How does a small protein grip a surface that is both acidic and greasy? Carboxylates are content in water and need polar partners if buried, while aromatic and aliphatic side chains favor close nonpolar packing. This site on the CdiI immunity protein domain-containing protein from Streptomyces presents both kinds of chemistry. Every structure and binding effect described here is computed, not measured.

The target sequence: MTEPGEQTLSAAFTRVATAAGWLWSDDPWRSCEGWRSLVEDCLEGYEMDYSEYLHDISVRDLLDLALNDEATWHADEFEDFLSAVRRSDDVFRELIARGPVIRPDEPRWWRRALPPHGGEAFVKDVQERLSSPLPAHGRAQAKVEGASRPSRIGKDGVW

The starting 75-residue minibinder: QFSFSFLANMTEEERERLIRLLEAGLKLAEEHGSEELAEKFREGIRDARENKLGQHGFSFVRRAFRKLIKLIESA

In silico complex, binder last:
């Protein structure tokens, strides 16, 4: 059921973001641009460390919530929004297809693998974290340790 | 290095301060000859002036400053 006042993309997006716990107002087009710019940075070589990468890539989690909410589908701008997200998705999917798979069973495809190269801080931090058999907060890693290990770290010469 | 902890709905004063910081970043990028980085700062300035920086817009700004620091360190 479409609620009153959700006829614009901005209104629907804000409701989805708020319901998911994003307390900051998100312009849907700025979120799309955030995704595009992150993908561009990853093509150039992501410069920050792995924990910051995980924070940055959460922009695509938010976009996913919006794309899967029925109120968003009825917004006038939805087709343009979907197209913009998909253009960046296509680039990122091809990029991480060449990188190490870290979470093969993760339902969010953008989190299954990493870019094949990055800045020194990113590559070093990733290699140290993914090589550790027992991470600092083992509950998340215990679940990952039940899945396949990354098999391609360093294969492309950027790691 | 640069940490931008911003609350939702920045005050006008905070936004103006951020714009001044971004303008300083732009000037440094130009002084160090990186038009690519300068354009990133121009984008951040436009977003800040239009009051369109959200959580992920701040992440973009943070990454631009990191690149600037690397540029300066390599000089």
């Amino acid at each position: 059921m479409t609620e009153p006042g959700e006829q614009t993309l901005s209104a629907a997006f804000t409701r989805v973001a708020t319901a998911a716990g994003w307390l900051w107002s998100d312009d849907p087009w700025r979120s799309c641009e955030g995704w595009r710019s992150l993908v561009e940075d990853c093509l150039e070589g992501y410069e920050m460390d792995y924990s910051e990468y995980l924070h940055d890539i959460s922009v695509r989690d938010l976009l996913d919530l919006a794309l899967n909410d029925e109120a968003t589908w009825h917004a006038d701008e939805f087709e343009d929004f979907l197209s913009a997200v998909r253009r960046s998705d296509d680039v990122f999917r091809e990029l991480i297809a060449r990188g190490p798979v870290i979470r093969p069973d993760e339902p969010r495809w953008w989190r299954r693998a990493l870019p094949p190269h990055g800045g020194e801080a990113f590559v070093k931090d990733v290699q140290e974290r993914l090589s550790s058999p027992l991470p600092a907060h083992g509950r998340a890693q215990a679940k990952v340790e039940g899945a396949s290990r990354p098999s391609r770290i360093g294969k492309d010469g950027v790691w | 290095q640069f940490s931008f902890s911003f609350l939702a709905n920045m005050t006008e004063e905070e936004r103006e301060r951020l714009i001044r910081l971004l303008e300083a970043g732009l000037k440094l990028a130009e002084e160090h000859g990186s038009e690519e980085l300068a354009e990133k700062f121009r984008e951040g300035i436009r977003d800040a002036r239009e009051n369109k920086l959200g959580q992920h817009g701040f992440s973009f700004v943070r990454r631009a400053f990191r690149k600037l620091i690397k540029l300066i360190e390599s000089a």

All substitutions are in the binder. Each variant is compared with the template, the best design so far, and replaces it only if predicted to bind better.

## Position 55

Does Q55I improve or worsen predicted binding? It improves it greatly, and becomes the template. In binder helix 4, glutamine lies against target W22, W24 and H55. Isoleucine keeps W22 and H55, while the backbone of binder residues 54, 56 and 57 gains hydrogen bonds to target D26. A nonpolar side chain probably suits these rings and helps seat the neighboring backbone.

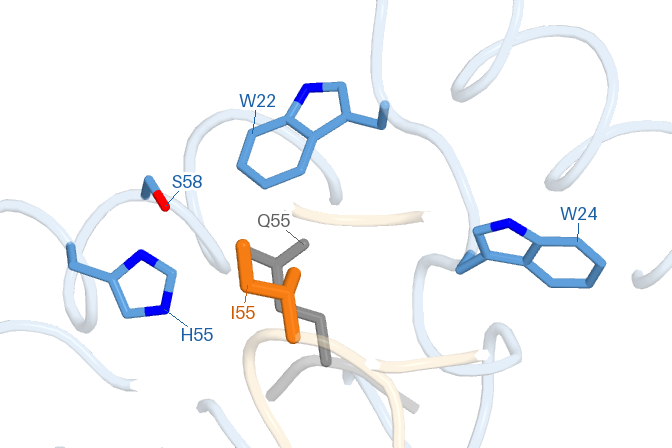
Q55I beside target W22, W24 and H55, with the old side chain gray, the new one orange and target residues blue. In every panel, a dashed line is a polar contact in that particular model; the discussion ignores those that don't recur across predictions.

## Positions 46 and 59

Is R46K+S59E expected to bind better, worse or the same? Much worse, with no reliable placement on the target. Binder R46 sits near target R30, and lysine preserves that like charge. Binder S59 hydrogen-bonds to target H55 and D56, so glutamate may set acid against acid, though neither substitution is tested alone.

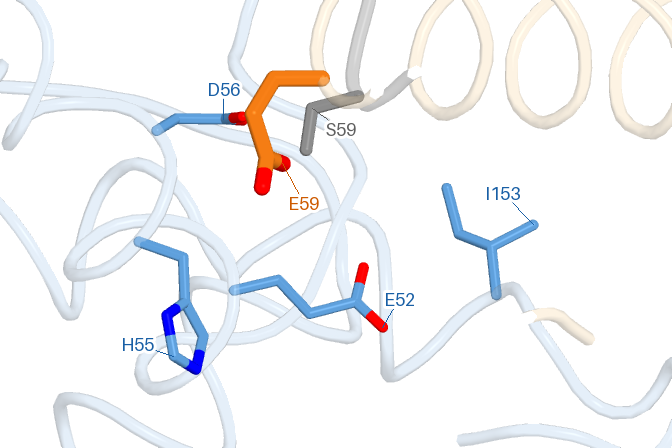
S59E with target E52, H55 and D56.

## Positions 67 and 70

Is the binder predicted to be weaker after K67N+K70Y? Yes, far weaker, and its pose becomes uncertain. In the template, K67 forms salt bridges with target D41 and E44, and K70 with target E47. Neutral replacements plausibly cost helix 4 its hold on these acids.

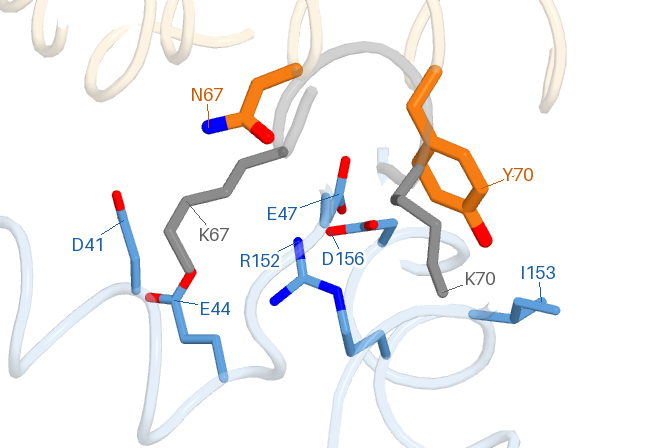
K67N+K70Y with target D41, E44 and E47.

## Position 40

Does K40S help or hurt modelled binding? It hurts badly, leaving no dependable pose. From binder helix 3, the lysine pairs with target E40 and D41. Serine has neither the reach nor the charge, which suggests that this pairing anchors the interface.

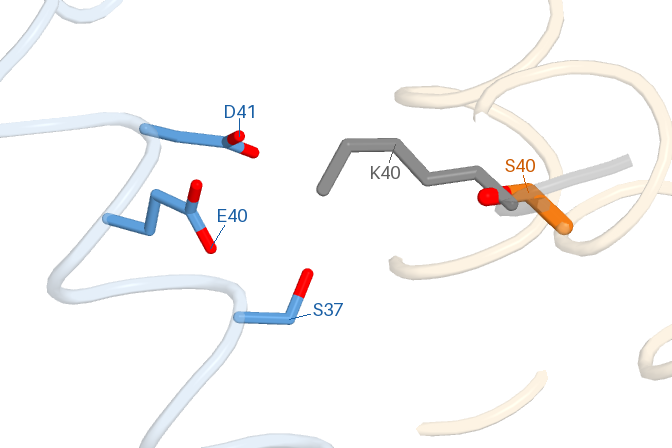
K40S with target S37, E40 and D41.

## Positions 36 and 54

How is E36R+G54N predicted to compare with the template? It is much worse. Arginine turns a repulsion from target E44 into a salt bridge. But asparagine in the binder's loop leans on target W24 and gives up glycine's backbone bond to D26. The pose shifts, and binder H56 loses its bonds to target D26, S58 and V59. The loop disturbance may outweigh the better charge match.

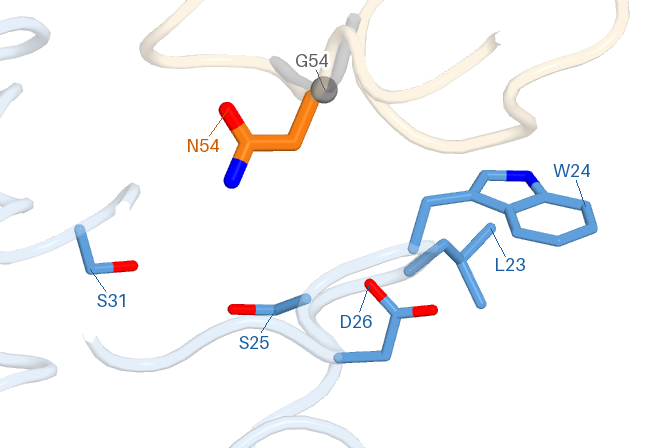
G54N with target W24, S25 and D26.

## Positions 53 and 55

Does L53Y+I55V make a poorer binder in the model? Yes, a far poorer one. Loop residue 53 goes from grazing target D26 to grazing W24, and the shorter valine keeps target W22 but loses H55. The binder shifts, gaining contact between its K52 and target R30 but losing the backbone bonds from H56 and G57 to target D26. Either substitution could be responsible.

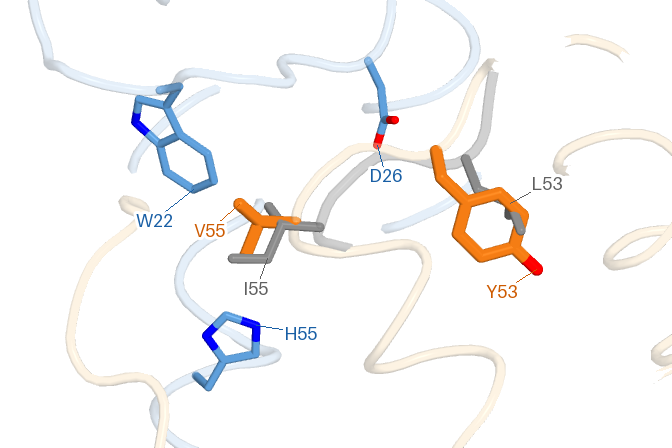
L53Y+I55V with target W22, D26 and H55.

## Position 43

Does E43F raise or lower predicted affinity? Neither; it looks neutral. This helix 3 glutamate pairs with target R30 but also lies near target E33, so removing it may cancel an attraction and a repulsion together. Phenylalanine only brushes R30.

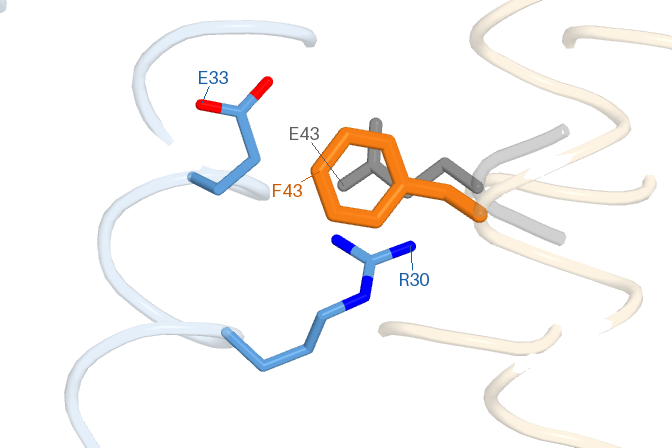
E43F with target R30 and E33.

## Positions 4 and 55

Is F4A+I55H better, worse or the same in the prediction? Much worse. Binder residue 4 has no lasting target contact in either form. The new histidine hydrogen-bonds to the target's H55 and touches W24, but leaves W22. A polar ring may suit this patch poorly, although losing phenylalanine could also affect the binder's own packing.

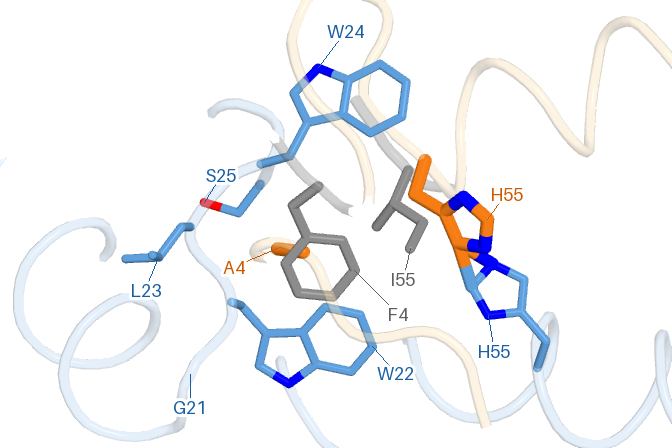
F4A+I55H with target W22, W24 and H55.

## Positions 5 and 59

Is binding expected to suffer with S5G+S59A? No, it stays about the same. Glycine gives up a faint contact between binder helix 1 and target L23 and W24. Alanine drops serine's hydrogen bonds to target H55 and D56, so those seem dispensable. Small size and lack of negative charge may matter more at position 59.

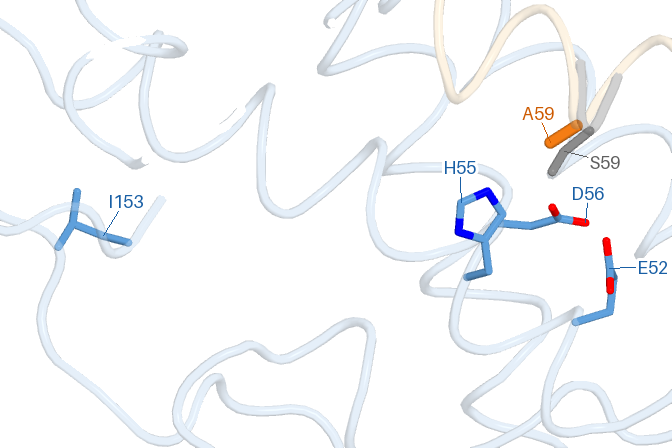
S59A with target E52, H55 and D56.

## Positions 1 and 66

Does Q1Y+R66L strengthen or weaken modelled binding? It weakens it. Neither residue at position 1 holds onto the target. Binder R66 lies across target E47 and M48, whereas leucine reaches only E47, and hydrogen bonds to target D26, S37 and H55 disappear elsewhere. Arginine's length and charge probably fit this acidic loop better.

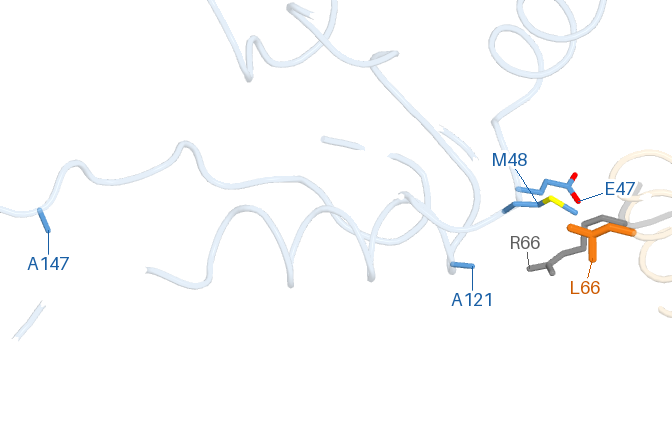
R66L with target E47 and M48.

## Positions 6 and 47

Should we expect F6Y+D47E to bind better, worse or the same? Much worse, by the calculation. Binder residue 6 stays off the interface, and residue 47 keeps its packing and salt bridge with target R30. Binder K70 stops packing against target E47, but the contacts do not explain so large a drop.

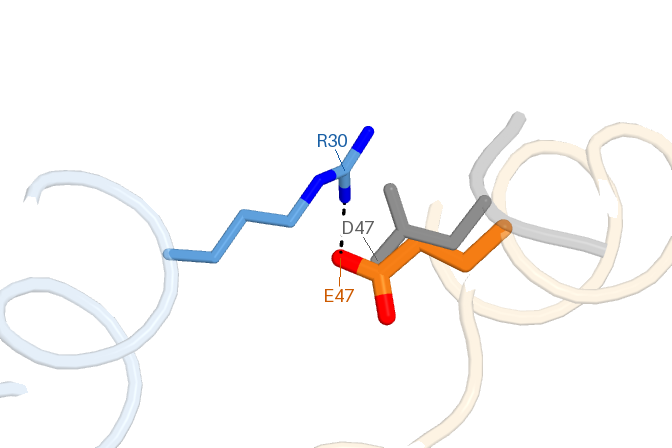
D47E with target R30.

## Positions 4 and 56

Is F4M+H56W a weaker predicted binder than the template? No, it binds better, and is carried forward. Residue 4 still has no stable target contact. Binder H56 rests on target W22 and V59 and hydrogen-bonds to S58 and the V59 backbone. Tryptophan trades those bonds for one to S31, extends its packing to D26, S31 and S58, and keeps the backbone bond to D26. The larger ring plausibly fills this hollow better, though methionine's share is unknown.

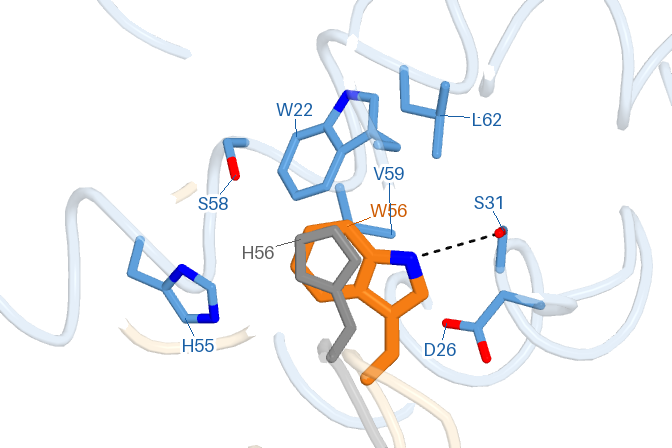
H56W with target W22, D26, S31, S58 and V59.

## Position 56

Does W56F improve or worsen computed binding? It worsens it. Phenylalanine still covers target W22, S58 and V59, but loses D26 and S31, and binder K52 loses its backbone bond to target R30. This single substitution suggests that tryptophan's breadth and ring NH offer more than aromatic character alone.

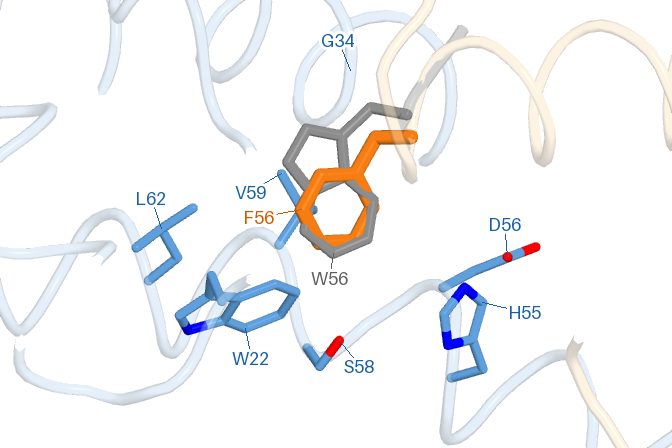
W56F with target W22, S58 and V59.

## Positions 8 and 56

Is A8P+W56F predicted to be better, worse or the same? Worse. Proline in helix 1 touches target W24 just as alanine does. Phenylalanine keeps the backbone bond to target D26 this time but still misses S31. The outcome resembles W56F alone, so proline shows no clear effect.

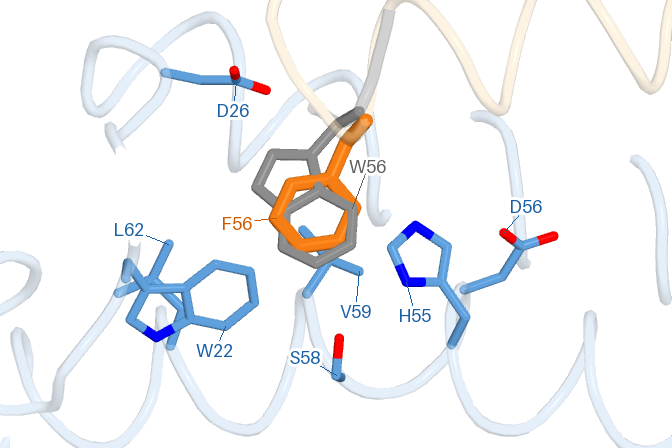
W56F with target W22, D26, S58 and V59.

## Positions 56 and 73

Does the binder lose predicted affinity with W56T+E73Y? Yes, a great deal. Residue 73 makes no regular target contact before or after. Threonine retains target D26 and V59 but abandons W22, S31 and S58, and binder K40 loses its salt bridges to target D41 and E44. So small a side chain probably leaves the hollow underfilled.

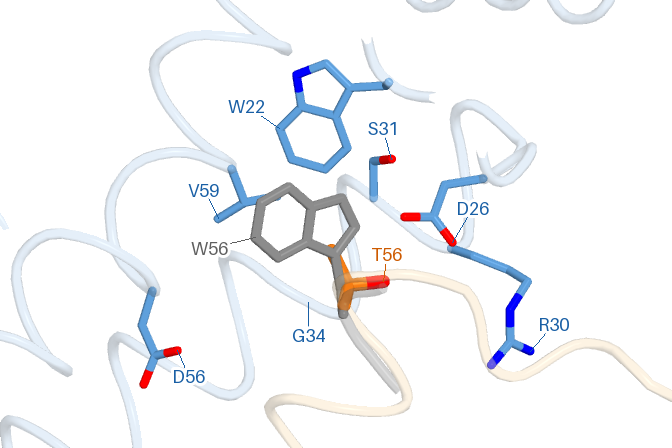
W56T with target W22, D26, S31 and V59.

## Positions 56 and 66

Does W56F+R66F help or hurt in the model? It hurts severely. Binder F56 reaches target L62 but again lacks S31. Binder F66 still lies on target E47 and M48, yet cannot make the hydrogen bond that arginine donates to the E47 backbone in this template. The drop exceeds that of W56F alone, suggesting that R66F adds its own cost.

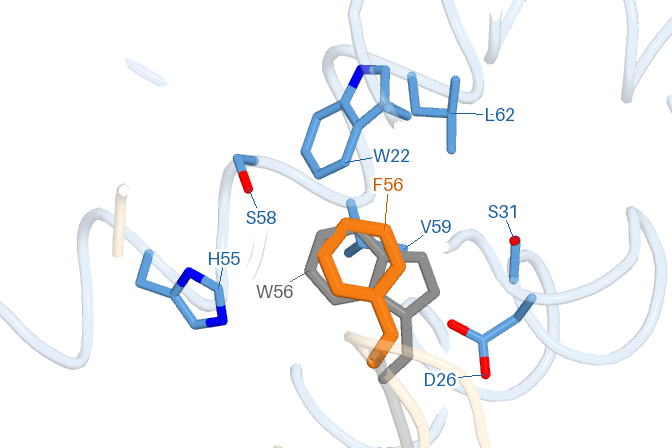
W56F with target W22, S31, V59 and L62.

## Position 67

Is K67N better, worse or the same for predicted binding? Much worse, and the model cannot settle on a pose. In this template, the lysine lies along target D41 and pairs with E44. Asparagine is shorter and neutral, and it is enough to unsettle the complex even with binder K70 intact.

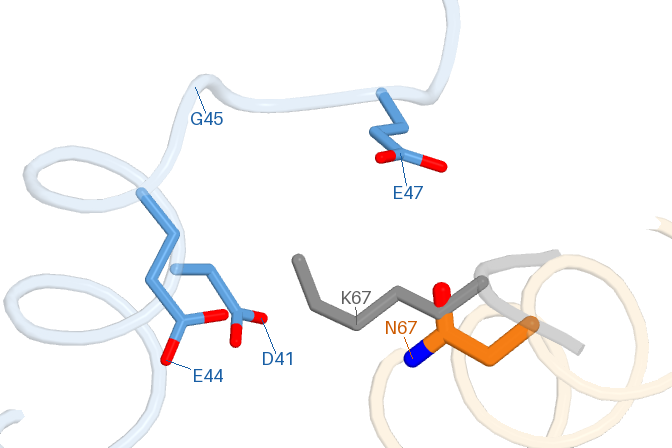
K67N with target D41, E44 and G45.

## Position 55 again

Is the binder expected to be worse after I55L? No, about the same, so isoleucine stays. Leucine keeps the contact with target W22 and the backbone bond to D26, and also touches W24 and H55 without evident benefit. An aliphatic side chain of this size seems sufficient in either shape.

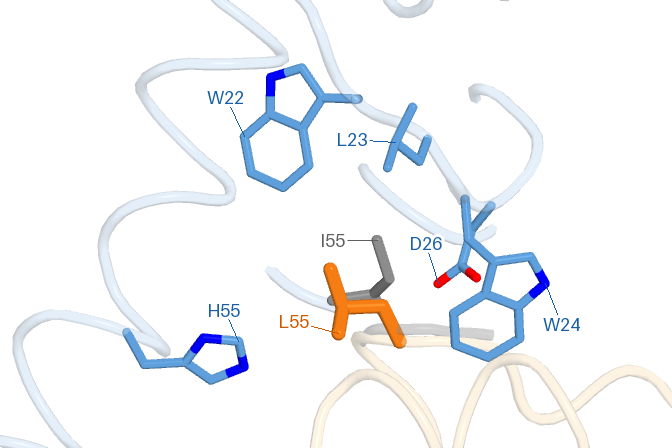
I55L with target W22, W24, D26 and H55.

## Positions 36 and 43

Does E36K+E43V improve or worsen predicted binding? It improves it, and becomes the template. Binder E36 has no steady partner in the previous template, whereas lysine packs and forms a salt bridge with target E44. Valine touches nothing consistently, but removes an acid from near target E33. Binder K67 gains a hydrogen bond to the target's G45 backbone as R66 loses its bond to the E47 backbone. Better charge matching is the likely reason, though the two substitutions are not separated.

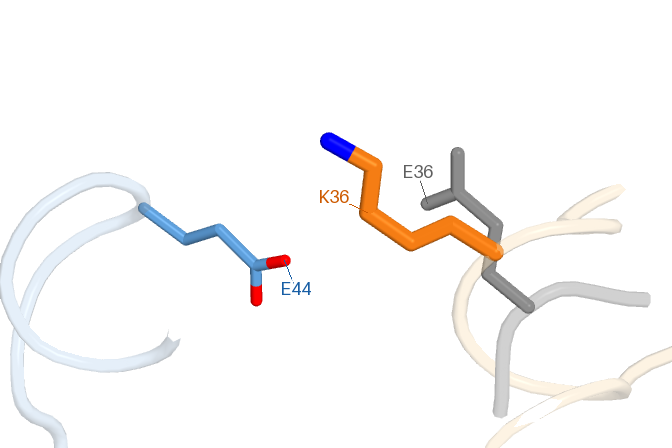
E36K with target E44.

## What this target wants

The best design carries F4M+E36K+E43V+Q55I+H56W. It is predicted to bind far better than the starting binder, with a confidently modelled interface.

Its sequence: QFSMSFLANMTEEERERLIRLLEAGLKLAEEHGSEKLAEKFRVGIRDARENKLGIWGFSFVRRAFRKLIKLIESA

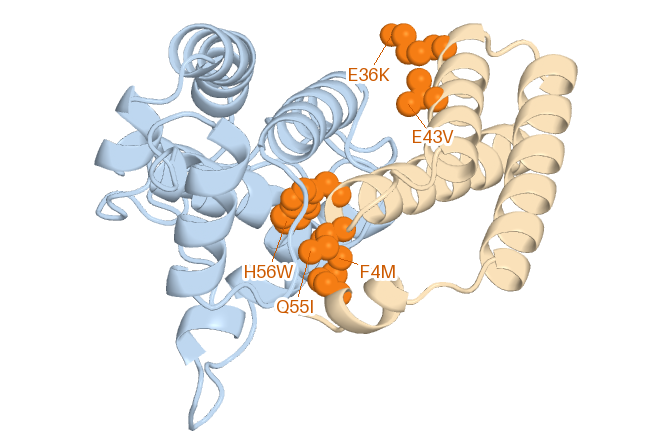
The final complex, with the target pale blue, the binder pale orange and side chains that differ from the start as orange spheres.

On the aromatic side of the site, the predictions favor isoleucine or leucine at binder position 55, against the target's W22, W24 and H55 patch. They favor tryptophan at 56, covering target W22, S58 and V59 and hydrogen-bonding to S31, with the adjacent binder backbone bonded to target D26. Position 59 does well with a small, neutral side chain.

On the acidic side, they favor long, positive side chains. Binder K40 and K67 have the clearest support, and K36 joins them at the target's E40, D41 and E44 cluster. Arginine is preferred at 66, across target E47 and M48. Binder R63 bridges target D41 and D56, though no variant tests it.

The predictions argue against short, neutral residues at 40 or 67 and smaller residues at 56. Less certainly, since the evidence comes from paired substitutions, they also disfavor an acid at 59, valine or histidine at 55, nonpolar residues at 66, and added bulk in the loop at 53 and 54.